The target is a DUF695 domain-containing protein from Bacteroidota.

Target sequence: MKIQNHWFEDGPILPIEFTRISSDNRVTLIIDKEAKPIRTLWALMNCTDIDEAKNSLIEREGVKKDSLIHFVNQKDNVTDEIQVEIQNWLKEKNIDSAIWTGLSFSAKTDNERPSVVKIIAHLNEIEHNERQLAEEYIRKAPRQIDTEYRRQIEKEFGWKPID

Starting minibinder sequence: QEEEVLEAAFRLLSDLARSRGGRNVAVLFIFPSSYEGSPEERAAAVERARERLGGDEEDDDTADALQMVFEIVFFAFWERQRRRQ

Backbone model:
Amino acid sequence: MKIQNHWFEDGPILPIEFTRISSDNRVTLIIDKEAKPIRTLWALMNCTDIDEAKNSLIEREGVKKDSLIHFVNQKDNVTDEIQVEIQNWLKEKNIDSAIWTGLSFSAKTDNERPSVVKIIAHLNEIEHNERQLAEEYIRKAPRQIDTEYRRQIEKEFGWKPID
Amino acid sequence: QEEEVLEAAFRLLSDLARSRGGRNVAVLFIFPSSYEGSPEERAAAVERARERLGGDEEDDDTADALQMVFEIVFFAFWERQRRRQ
């Protein structure tokens, strides 16, 4: 197994918030520069244990999804504030690099940050089965992920964190 | 079957990291929850993500498919870790 089977709770401090409406109508967590920064979680993945007989097409052809998949090496020249914070954290932890999805606001909110009122309205308008999945997503997030939208959603719907 | 899905998700993440030169890589938690589908639905989600990576599209469907891979990996470890407490 290439990832340690342990999530660490001392990840980089990043501004994240439940401000993306996904294609299946869940309300998902993204990096949102307007959000209050909070301590995130991480796991270590060792990529050196590879099966040479199955060299990846992705590895050989390269990845063209730079807007969706972000990667920073601790030696890279970065200017983005988020990447700078992650790089500083990598140096503190003596970790080679980091990978994450760089998702942003969805077309469902006109590629703009939705207000919490709009998010609550969305959760009231979706089908029952979709709302159940959205509830599970939000409630299963670790308690450490204590965001403004999560608190308002809890107040509105009673969706307490699941322990 | 659940282990096969998890291995496919790890493989995809590892392939993405290695394509960028990564060796020891921190996988950052920015979408903190699990995708609750059946093992079959989770396997389909991983395969859809792999197919989307082969195309040129960077739309919402592709973004959400990639996010599901990270969600599957998170679920595999967070639930086990929480139960040990």

Every structure and binding outcome here is a computed prediction, not a measurement.

The first design makes two changes in the binder's third helix, F77->Y and W78->R, and predicted affinity rises. Y77 still lies against target W7 but exchanges I3 and N5 for A43. R78 gives up the tryptophan's packing on target W7, L41 and P142 for a hydrogen bond to the K140 backbone and a salt bridge with D163. These polar partners may suit arginine, though either change could be responsible. This design becomes the parent sequence.

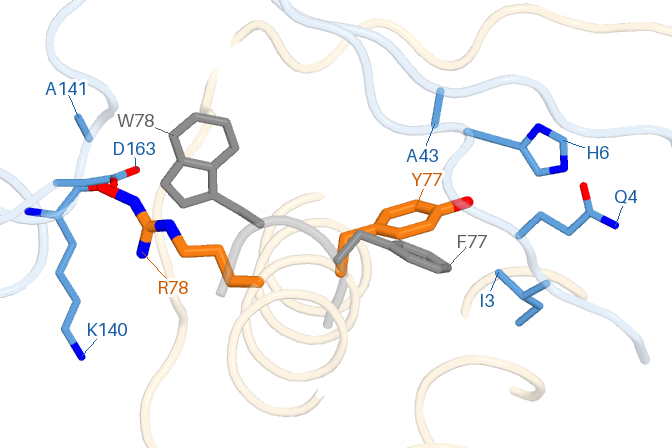
F77->Y and W78->R near target A43, K140 and D163, with old side chains gray, new ones orange and target residues blue. Throughout, dashed lines are the polar contacts of just the one model drawn; the text follows the consensus of the predictions, so the two can differ.

With G55->K in a loop and L66->D in helix 3, predicted affinity falls sharply, and no reliable bound arrangement emerges. In the parent, G55 hydrogen-bonds through its backbone to target K65, and L66 rests on target L68 and I69. Aspartate is probably costly against these nonpolar residues, and lysine may also strain the loop.

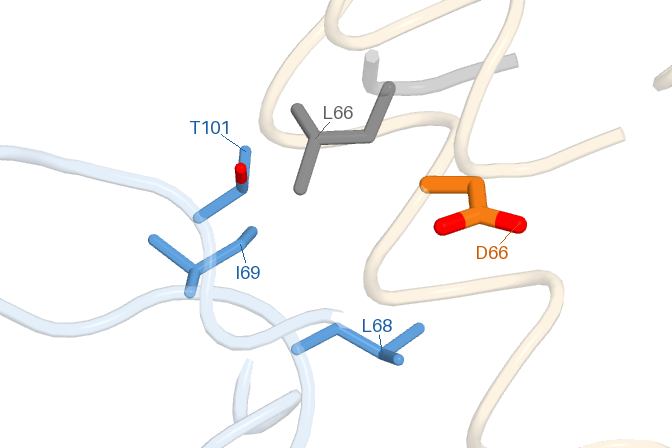
L66->D, overlaid on the parent's pose, beside target L68 and I69.

Changing A63->R and E71->Q, both in helix 3, leaves predicted affinity about level. The longer R63 reaches target L68 and L103, which alanine only grazes, while Q71 loses the salt bridge with target R26. Gain and loss may cancel, and the parent stays.

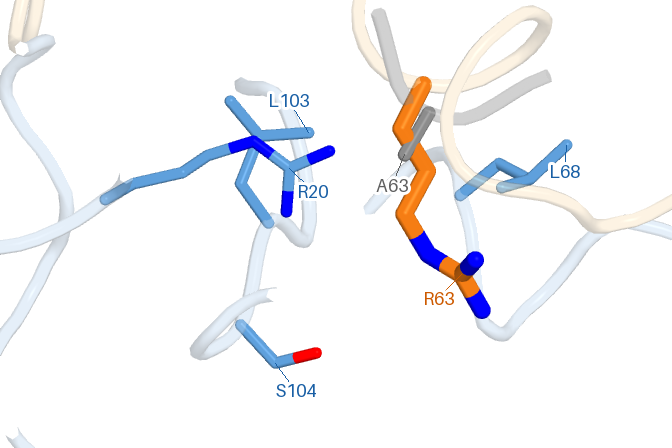
A63->R with target R20, L68 and L103.

The design carrying R11->Y in helix 1 and E57->L in a loop is expected to be a weaker binder. Y11 finds target M1, and position 57 remains marginal to target K65. Elsewhere, binder R18 loses its salt bridges with target E52 and E59, a possible indirect cost.

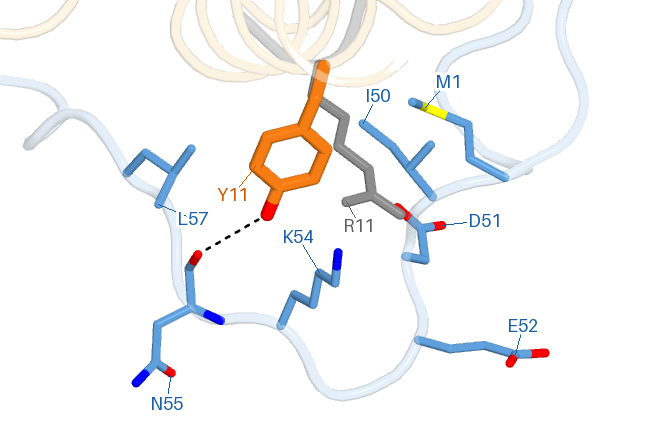
R11->Y with target M1, I50 and D51.

R18->Q in helix 1, paired with the loop change E58->K, makes little difference to predicted affinity. Q18 trades those same salt bridges for packing against target I50 and N55, and K58 lets go of target K65, S67 and L68. Neither set of contacts appears essential, so the lost bridges are an uncertain explanation for the previous design.

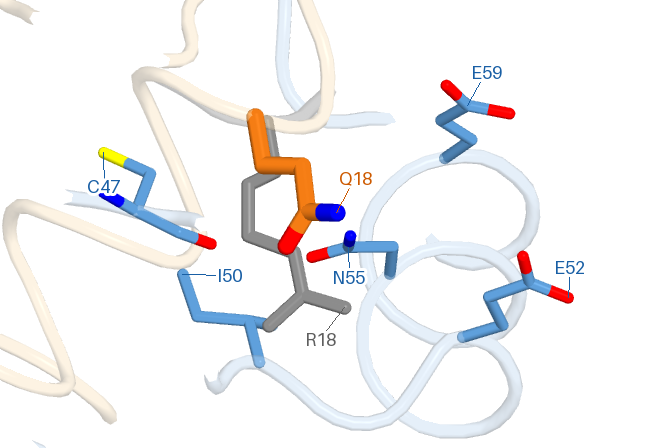
R18->Q among target I50, E52, N55 and E59.

Combining L12->E in helix 1 with P32->V in the loop after the binder's strand gives a steep fall in predicted affinity. L12 only brushes target I58, E12 has no stable partner, and valine keeps proline's contacts with target L41, P142 and I145. The contacts do not explain the drop; the binder's own fold may suffer.

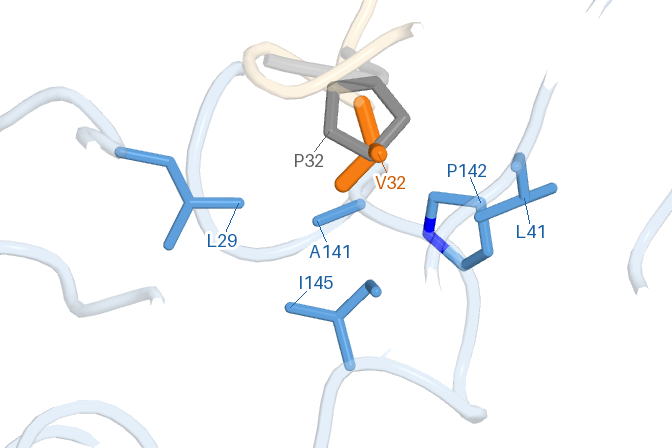
P32->V against target L41, P142 and I145.

After E58->D in the loop and R80->L in helix 3, predicted affinity is essentially unchanged. D58 keeps the hydrogen bond to target S67 and forms a salt bridge with K65. L80 abandons arginine's contacts with target I3, including a backbone hydrogen bond. Neither change is kept.

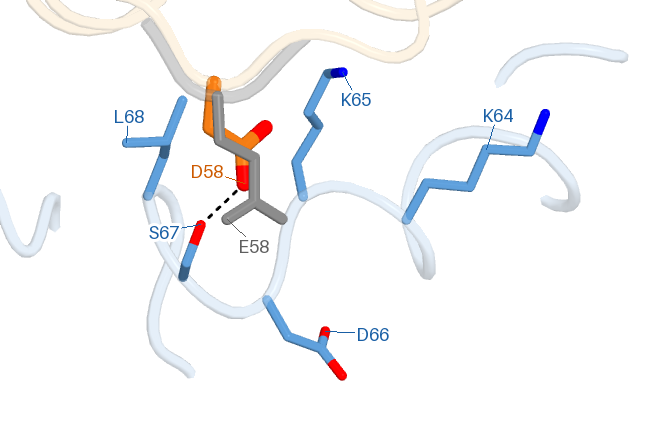
E58->D beside target K65, S67 and L68.

A weaker binder is expected from V27->E in the strand and S34->R in the following loop. E27 preserves the backbone pairing with target A43 but places a charge against nonpolar M45, a likely penalty. Position 34 goes from faint contact with target R26, Y137 and K140 to no steady contact.

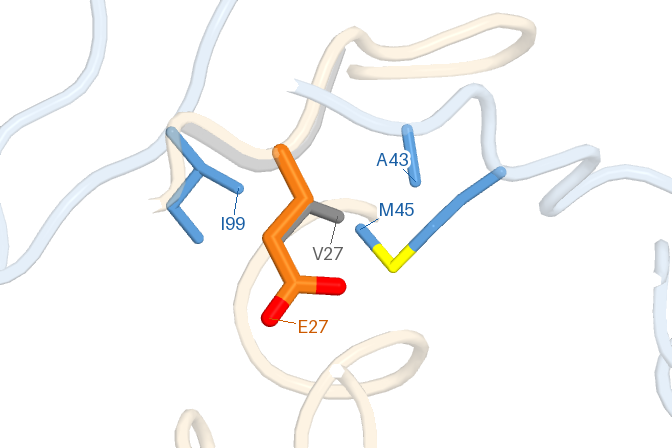
V27->E with target A43, M45 and I99.

Predicted affinity holds steady with D15->T in helix 1 and T62->Y in helix 3. T15 removes a like-charge approach to target E59 and packs against L57 and I58, but loses a hydrogen bond to S56. Y62 hydrogen-bonds to target D66, while binder R20 loses its salt bridge to that residue. The exchanges may offset each other, and the parent stands.

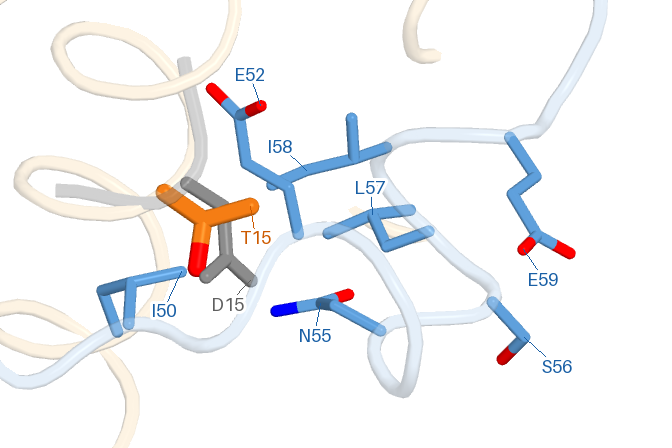
D15->T near target S56, L57, I58 and E59.

When A26->V in the strand accompanies R78->K in helix 3, predicted affinity falls. Valine meets the same target residues as alanine, W42, W89, I95 and A98, and may crowd them. Lysine keeps the positive charge but reproduces neither the hydrogen bond to target K140 nor the salt bridge with D163.

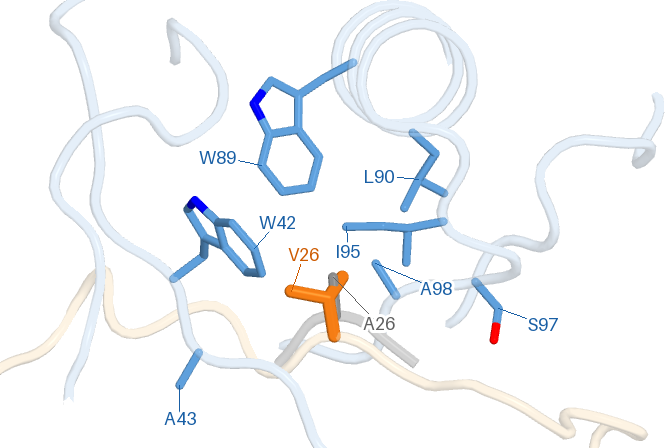
A26->V among target W42, W89, I95 and A98.

The loop changes F31->W and E58->R are expected to weaken binding. The larger ring finds no partners beyond target L29 and T101, and R58 loses hold of target K65, S67 and L68. Lysine at 58 lost these earlier without an overall cost, so the contacts do not settle the cause.

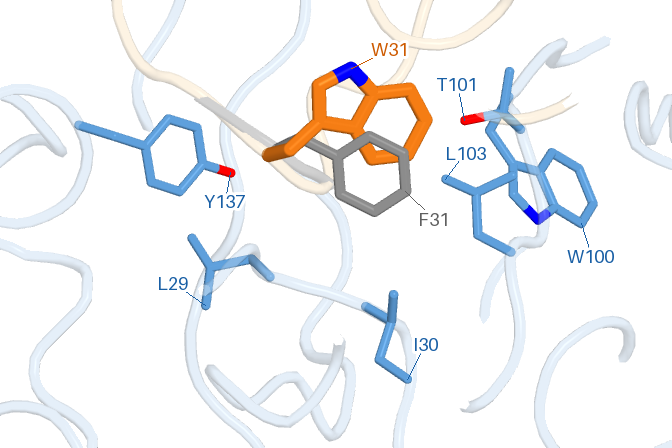
F31->W next to target L29 and T101.

With F10->M in helix 1 and N24->D at the start of the strand, predicted affinity rises. Methionine retains the packing against target M1, I3 and M45. Where asparagine makes only glancing contacts, D24 hydrogen-bonds to target N46 and pairs its backbone with S97. Firmer strand pairing is a plausible cause, although neither change is tested alone. Both enter the parent sequence.

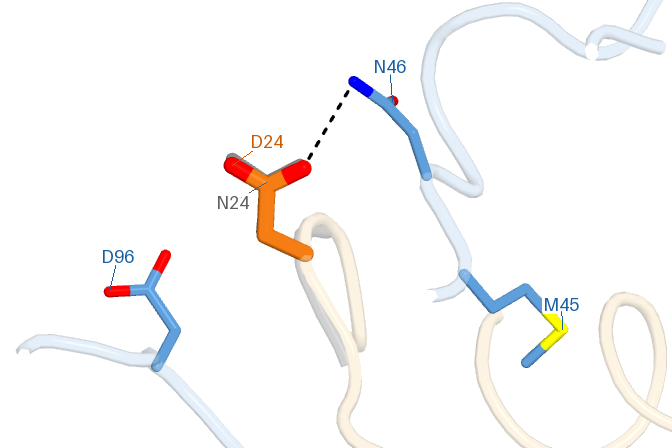
N24->D with target M45, N46 and D96.

R20->M in helix 1 together with E58->L in the loop is expected to give a much weaker binder. M20 still touches target F71 but loses V63 and the salt bridge with D66. L58 packs against target S67 and L68 without the hydrogen bond to S67. Each loss has been tolerated before, so removing both charged side chains at once may be the difficulty.

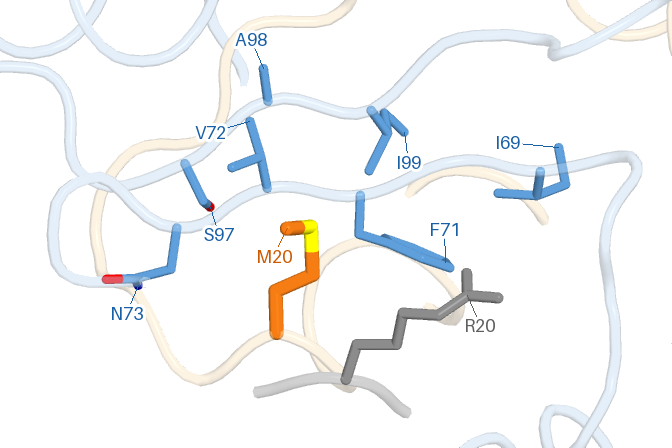
R20->M near target I69 and F71.

The design with F31->D in the loop and R80->L in helix 3 is expected to be a stronger binder. D31 stays against target L29 and replaces packing on I30 and T101 with a hydrogen bond to Y137. L80 gives up a hydrogen bond to target N5. Since R80->L appeared earlier in a neutral pair, D31 is the likelier contributor, though this is not isolated. Both changes pass into the parent sequence.

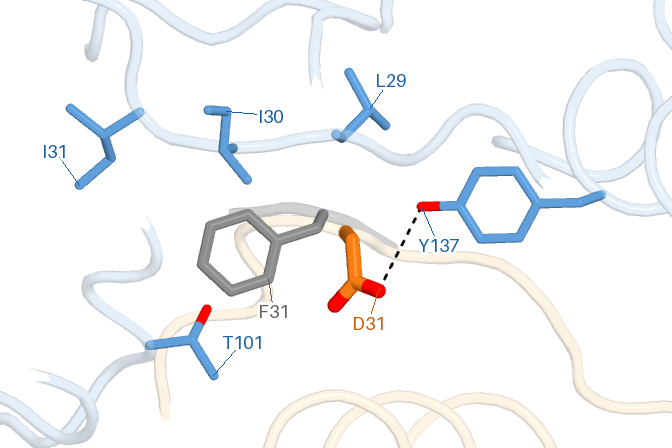
F31->D with target L29, T101 and Y137.

Predicted affinity drops steeply with F29->M, just past the strand, and R82->H in helix 3. M29 keeps the backbone pairing with target L41 and the packing on L41, W42 and A43, and adds W7. Neither residue at 82 has a steady target partner. The contacts leave the result unexplained, though a rigid ring may fill this site better than a flexible chain.

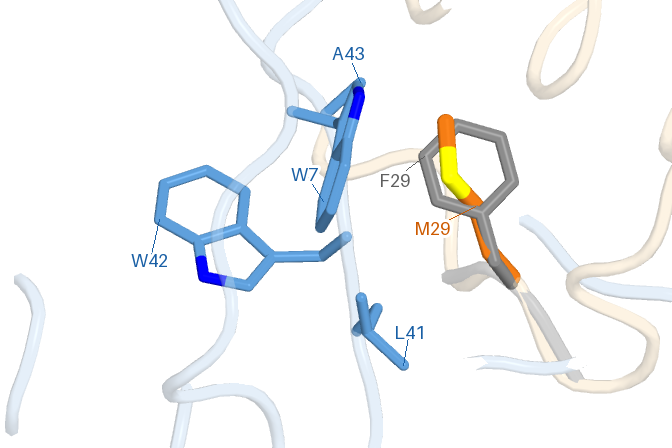
F29->M against target W7, L41, W42 and A43.

P32->G in the loop and R78->Q in helix 3 lower predicted affinity. Glycine only skims target L41, P142 and I145, where proline nestles, and probably loosens the loop. Glutamine loses arginine's packing on target W7 and its hydrogen bond to the K140 backbone. Either loss could matter.

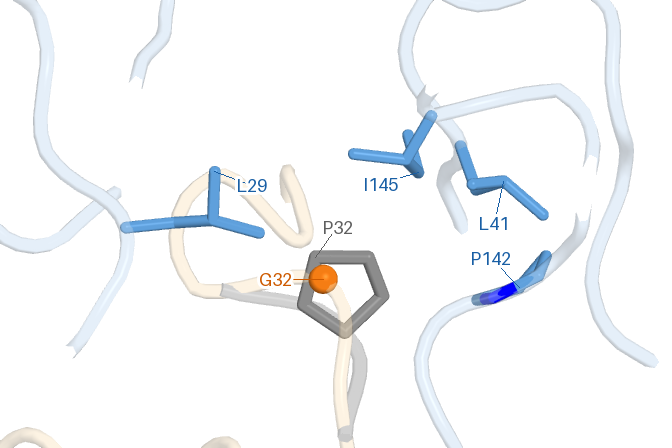
P32->G near target L41, P142 and I145.

A far weaker binder is expected from R23->I, just before the strand, and A26->L within it. I23 retains backbone pairing with target C47 and adds a backbone hydrogen bond to D96. L26 keeps its strand pairing but reaches target L90 in place of I95. Together with the valine design, this suggests a pocket with little spare room, although both designs carry a second change.

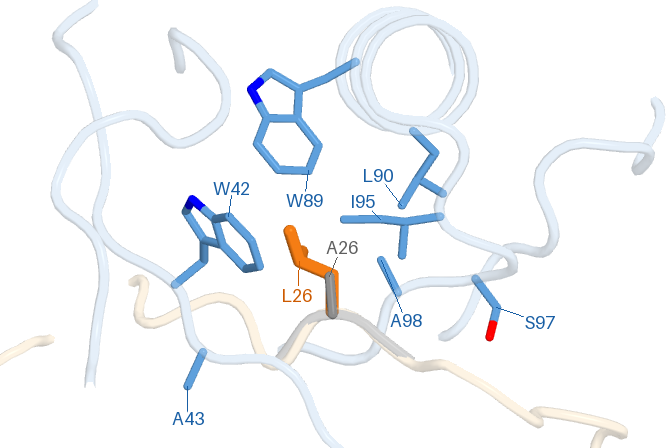
A26->L among target W42, W89, L90 and I95.

The best design is the parent sequence carrying F10->M, N24->D, F31->D, F77->Y, W78->R and R80->L. Its interface is confidently modelled, and its predicted affinity is far above that of the start.

Final sequence: QEEEVLEAAMRLLSDLARSRGGRDVAVLFIDPSSYEGSPEERAAAVERARERLGGDEEDDDTADALQMVFEIVFFAYRELQRRRQ

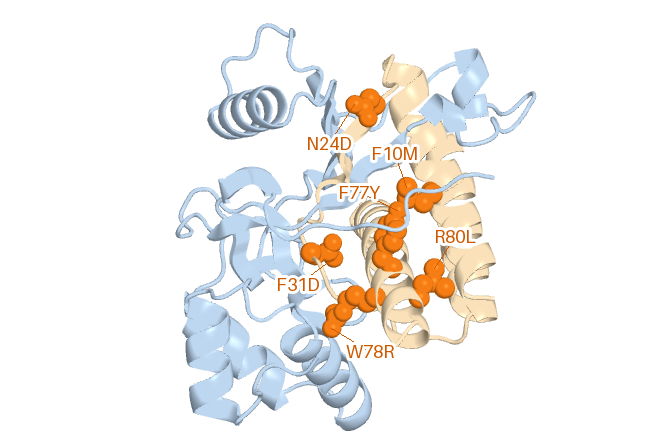
The final complex, with the target pale blue, the binder pale orange and side chains that differ from the start as orange spheres.

Against this target, the predictions favor a binder strand that pairs with the target backbone on both sides, along L41 to C47 and D96 to I99. In the binder, they favor aspartate at 24, small alanine at 26, nonpolar side chains at 25, 27 and 28, and phenylalanine at 29. In the next loop, aspartate at 31 reaches target Y137, and proline at 32 fits against target L41, P142 and I145.

The helices flank this strand. Binder M10 covers target I3 and M45, binder R20 pairs with target D66, and binder L66 covers target L68 and I69. Binder Y77 and R78 meet target W7, with the arginine also bonding to the K140 backbone. Binder D60 and D64, unchanged throughout, hold target R20.

The predictions argue against bulk at binder position 26, negative charge at 27 or 66, and replacing R20, F29, P32 or R78. Because every change comes paired with another, these preferences are inferences, and a longer list of contacts does not by itself mean stronger predicted binding.